Engineer: This site on the addiction module toxin RelE, from an unclassified Candidatus Omnitrophota, mixes exposed phenylalanines with lysines, arginines and glutamates. How does a nanobody cover the oily rings while satisfying the charges?

The target: MAEYAAYYFQTEGGRAPVEEFINGLDPAAQRKFFFKRSLLEEFGPRLPQPHAKRLEENLYELRFETHAGQIRAFYCFDGKRIILVHAMKKKTQKLPAQEFALAVQRKNTYLAHKG

The starting nanobody: QVQLQESGGGLVQAGGSLRLSCAASGSDFSMDSVGWYRQAPGKEREFVAAIDFDGDTYYADSVKGRFTISRDNAKNTVYLQMNSLKPEDTAVYYCAVHGPGPDRGTYWGQGTQVTVSS

Analyst: Every structure and effect on binding here is a computational prediction, not a measurement. Initially, the binder's CDR2 faces target K32 and F35, CDR3 lies along F34, R37 and S38, and the framework covers L39 and F43.

Engineer: Good or bad for binding: D32Y+S33A?

Analyst: Good, by prediction, so this becomes the parent. In CDR1, binder position 32 gives up its salt bridge to target R31, which binder M31 now touches, while A33 stays against target F35. Alanine may suit that ring better, but neither substitution is isolated.

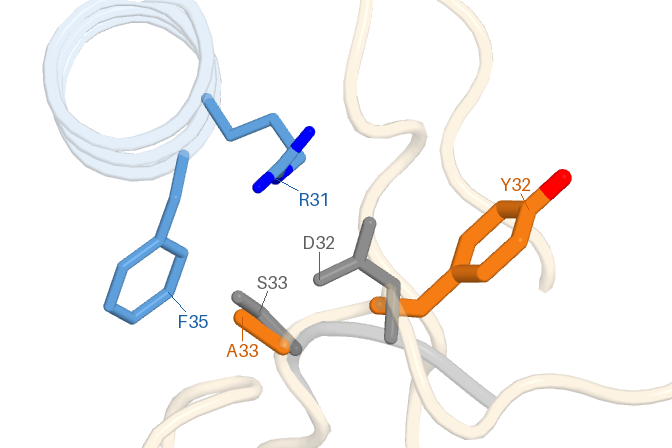
D32Y+S33A near target R31 and F35, with old side chains gray, new ones orange and target residues blue. Each close-up shows one of several predicted models, with close polar atoms joined by dashes; the text counts only contacts that most of the models share.

Engineer: How does D56N change binding?

Analyst: It erodes predicted binding. The neutral amide in CDR2 only grazes target K32, so the lost salt bridge is the likely cost.

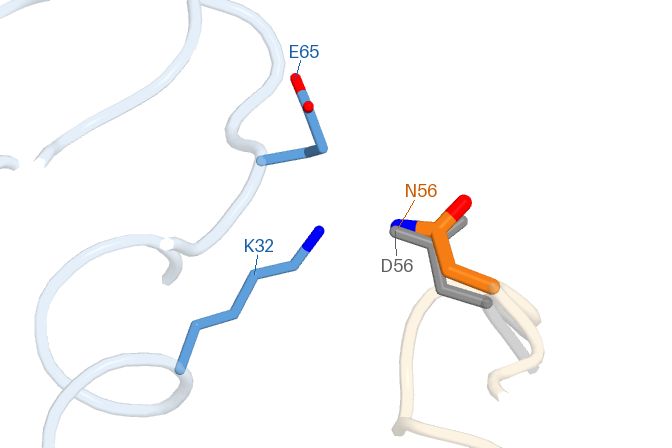
D56N near target K32 and E65.

Engineer: Is A50W+P100L expected to increase affinity?

Analyst: No, a large decrease is expected. In the parent, A50 rests on target F35 and P100 on target R31. Tryptophan may be too bulky, but the variant cannot be placed reliably.

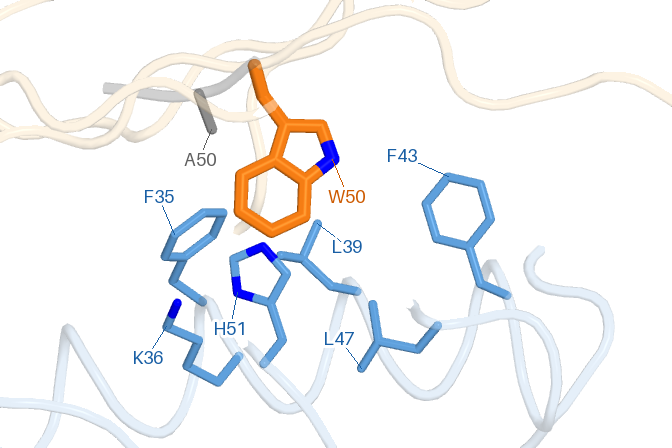
A50W near target F35, K36, L39, F43, L47 and H51.

Engineer: Is D52N+T106Q a poorer binder than the parent?

Analyst: Yes, it is predicted to be poorer. Binder position 52 loses its salt bridge to target K32, probably the main cost, since position 106 in CDR3 makes only glancing contact either way.

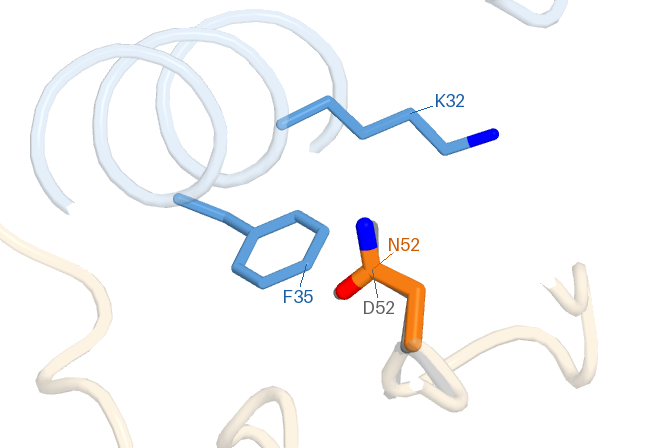
D52N near target K32 and F35.

Engineer: Is D56N+Y58E good or bad?

Analyst: Bad for predicted binding. Binder E58 gains a salt bridge to target K36 and a hydrogen bond to H51, but the packing on target F35 and the bridge from position 56 disappear. D56N already hurts alone, leaving glutamate's share unclear.

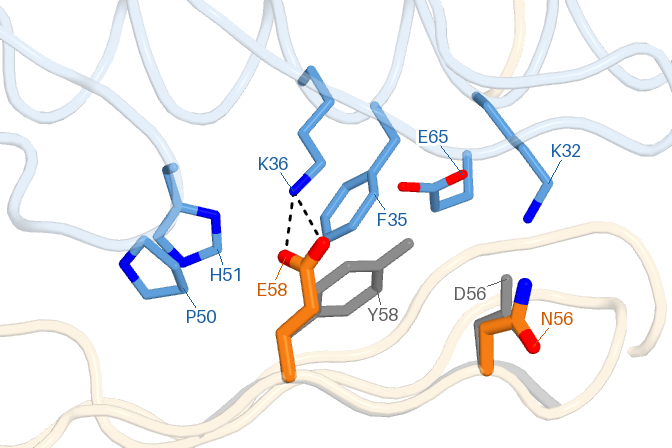
D56N+Y58E near target K32, F35, K36, P50, H51 and E65.

Engineer: Briefly, what does D52G do?

Analyst: It weakens modelled binding. Glycine offers target K32 no charged partner, and this lone substitution suggests that the aspartate itself matters.

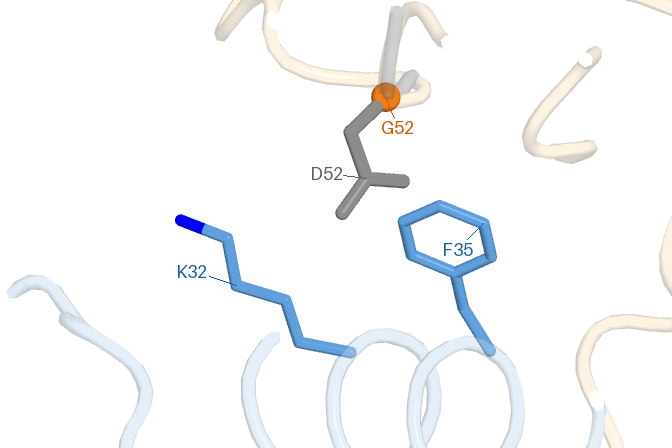
D52G near target K32 and F35.

Engineer: Should R104S raise affinity?

Analyst: Yes, an increase is expected, and this becomes the parent. The CDR3 arginine pairs with target E41 and bonds to the backbone of target A6, but sits near positive R37. Serine makes no lasting contact, so relief from repulsion may outweigh the lost bonds.

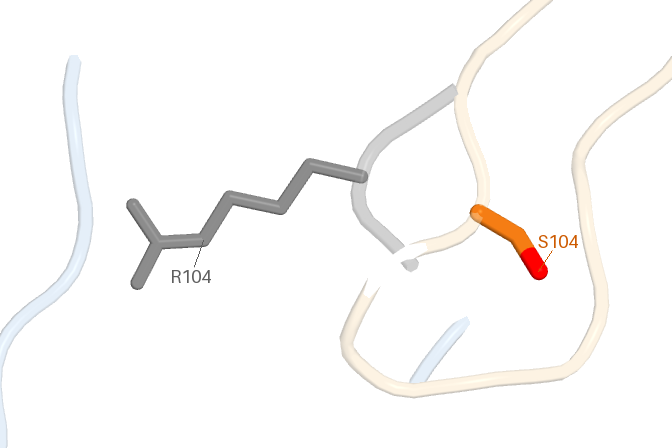
R104S, with the old binder laid onto the new pose and no target residue close enough to draw.

Engineer: Does A50I+F53Y+Y58M bind more poorly than the parent?

Analyst: Yes, far more poorly, by prediction. The parent's F53 touches target A28 and K32, and its Y58 covers F35, K36, P50 and H51. Enlarging binder A50 again accompanies an unreliable structure, so contacts cannot assign blame.

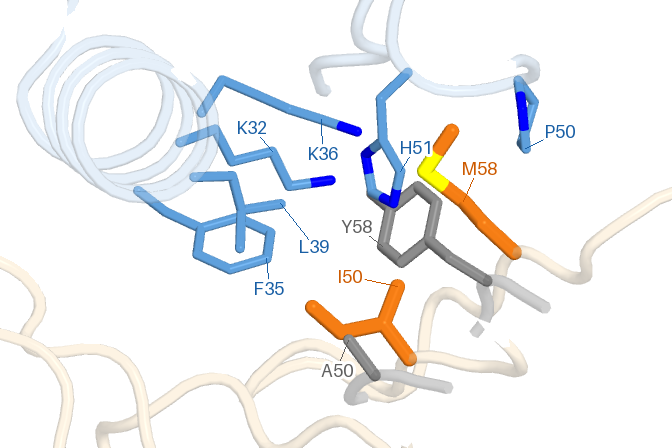
A50I+Y58M near target K32, F35, K36, L39, P50 and H51.

Engineer: Good or bad: D54P+P102S+T106P?

Analyst: Bad, as modelled. Binder S102 preserves proline's contacts with target F34 and R37. The damage more plausibly lies in CDR2, where position 54 loses its salt bridge to target K32 and F53 leaves target A28 and K32.

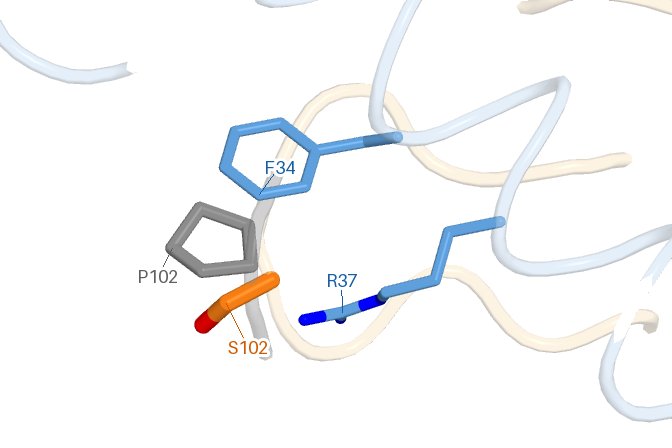
P102S near target F34 and R37.

Engineer: How does D52Y affect binding?

Analyst: It sharply erodes predicted binding. Tyrosine lies against target K32 and F35 but forms no salt bridge. Binder Y58 also loses target F35, K36 and P50, suggesting that the new ring crowds it.

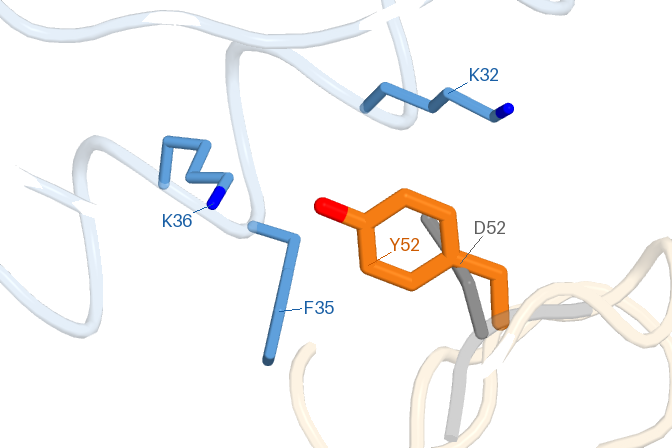
D52Y near target K32, F35 and K36.

Engineer: Is higher affinity expected from F53N+G99L+G101R?

Analyst: No, a large drop is expected. Binder N53 trades ring packing for a hydrogen bond to target A28's backbone, and neither new CDR3 side chain finds a partner. Framework contacts with target R46 and H51 are lost, hinting at a wider shift.

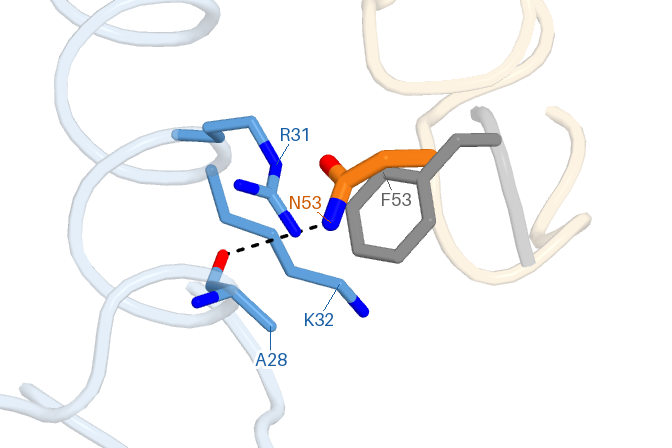
F53N near target A28, R31 and K32.

Engineer: Is P100D+G101F a poorer binder?

Analyst: Yes, much poorer in the prediction. Binder position 100 moves from target R31 to F34, F101 finds no stable contact, and P102 loses its hold on target F34 and R37. The loop may need glycine's flexibility at 101.

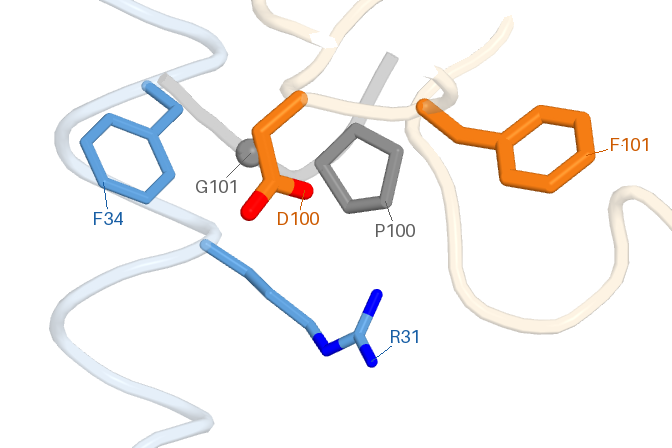
P100D+G101F near target R31 and F34.

Engineer: Is G105R good or bad for binding?

Analyst: Neither, as computed, so the parent stays. Neither residue at this CDR3 position consistently reaches the target.

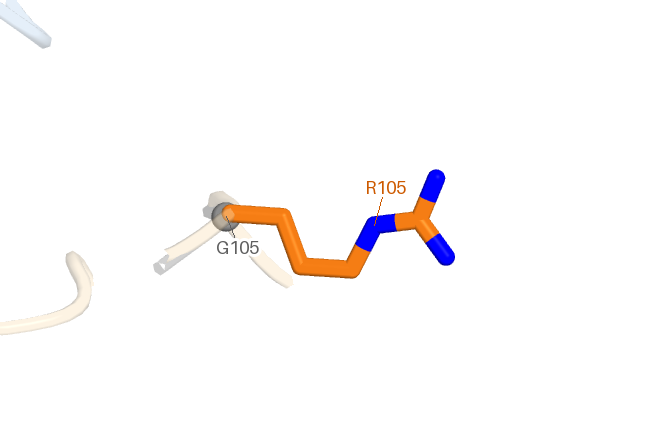
G105R, with no target residue close enough to draw.

Engineer: What does Y58D+H98F+G101Y do?

Analyst: It greatly weakens predicted binding. Binder D58 pairs with target K36 but uncovers F35 and P50. Binder F98 adds packing but forfeits the hydrogen bond to target S38, while Y101 only brushes target F34. Any of the three could be responsible.

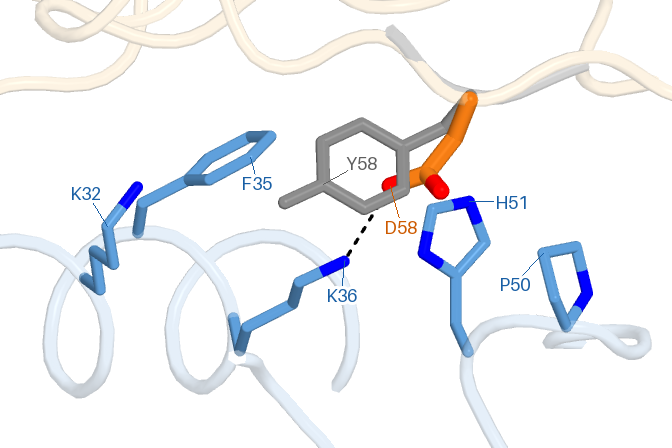
Y58D near target K32, F35, K36, P50 and H51.

Engineer: Should D52N+Y58E+G101R increase affinity?

Analyst: No, a steep decrease is expected. Binder N52 cannot form a salt bridge with target K32, E58 abandons target F35 and P50, and R101 hardly reaches target F34. A new bridge to target K36 apparently cannot compensate.

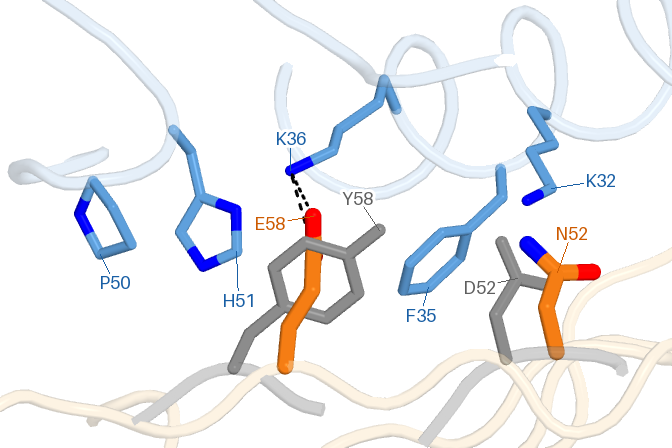
D52N+Y58E near target K32, F35, K36, P50 and H51.

Engineer: Is P100G+D103N+G105R a poorer binder than the parent?

Analyst: No, it is predicted to be better, and becomes the parent. Binder G100 eases off target R31, and position 103 still only skims R37. Binder F53 shifts from target A28 and K32 onto F35, while D54 settles against K32. G105R is neutral alone, so the other substitutions may be helping the loops reseat.

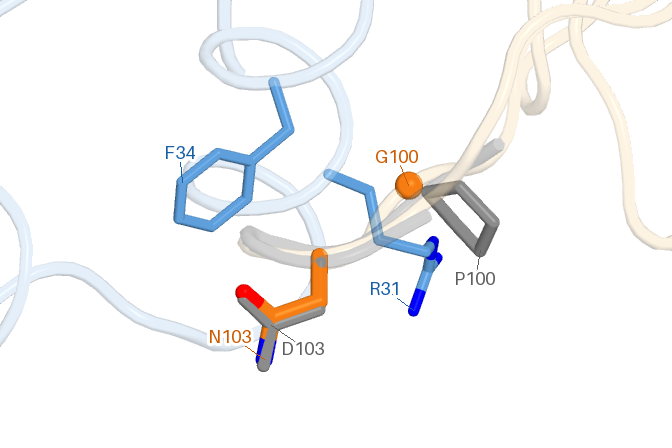
P100G+D103N near target R31 and F34.

Engineer: Good or bad for binding: F53L+Y59K?

Analyst: Very bad, by prediction. Binder L53 keeps target R31 but loses F35, and binder F47 loses target P48. Position 59 stays marginal, which points toward the missing ring at 53 without isolating it.

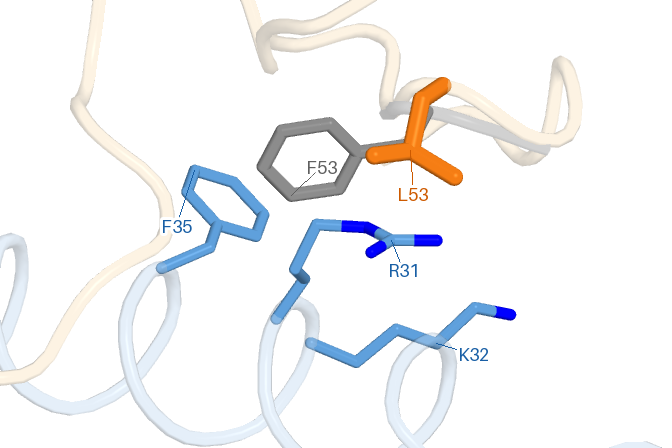
F53L near target R31, K32 and F35.

Engineer: How does D56E+G100P change binding?

Analyst: It erodes computed binding, although binder E56 keeps the bridge to target K32. Proline returns to target R31, and binder F53 swings off F35, back to target A28 and K32. That reversal suggests position 100 influences how CDR2 sits.

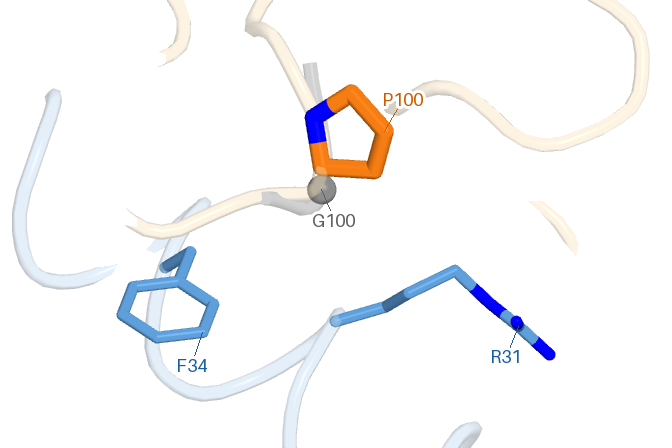
G100P near target R31 and F34.

Engineer: Is D56Q+Y58F expected to increase affinity?

Analyst: No, essentially no change is expected, and the parent stays. Binder Q56 exchanges the bridge to target K32 for contact with E65. Binder F58 keeps tyrosine's partners and adds target F35. These gains may offset the lost charge pair.

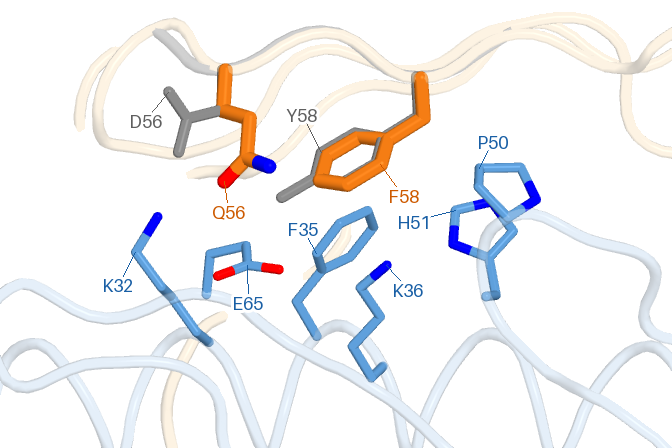
D56Q+Y58F near target K32, F35, K36, P50, H51 and E65.

Engineer: Which design comes out best?

Analyst: The one carrying D32Y+S33A+P100G+D103N+R104S+G105R. It is predicted to bind far better than the start, with a confidently modelled interface.

Its sequence: QVQLQESGGGLVQAGGSLRLSCAASGSDFSMYAVGWYRQAPGKEREFVAAIDFDGDTYYADSVKGRFTISRDNAKNTVYLQMNSLKPEDTAVYYCAVHGGGPNSRTYWGQGTQVTVSS

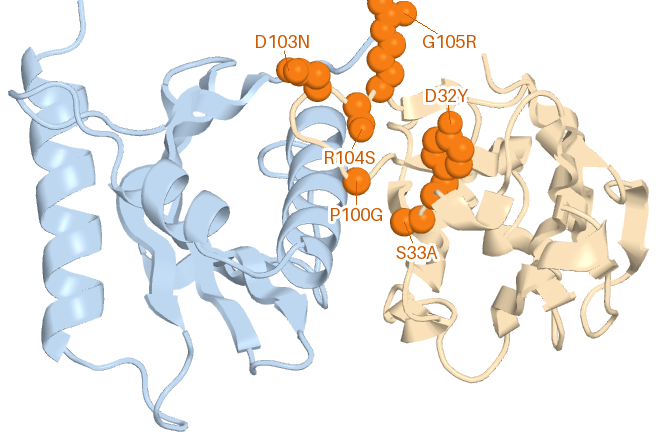
The final complex, target pale blue and binder pale orange, with side chains that differ from the start as orange spheres.

Engineer: What does this target want from a binder?

Analyst: The predictions favor acidic side chains around target K32, most clearly binder D52, supported by D54 and D56, although Q56 is tolerated alongside F58. They favor surrounding target F35 with the binder's small A33 and the rings of F53 and H98, and keeping an aromatic at 58 against target K36, P50 and H51.

Binder P102 holds target F34 and R37, while framework Y37, E44, R45, F47 and W108 cover the patch around target L39, E42, F43 and R46. In CDR3, serine is favored over arginine at 104, and probably glycine over proline at 100.

The predictions argue against replacing binder D52 and, on evidence from combined substitutions only, against bulk at 50 or 101, an acid at 58, or losing the ring at 53.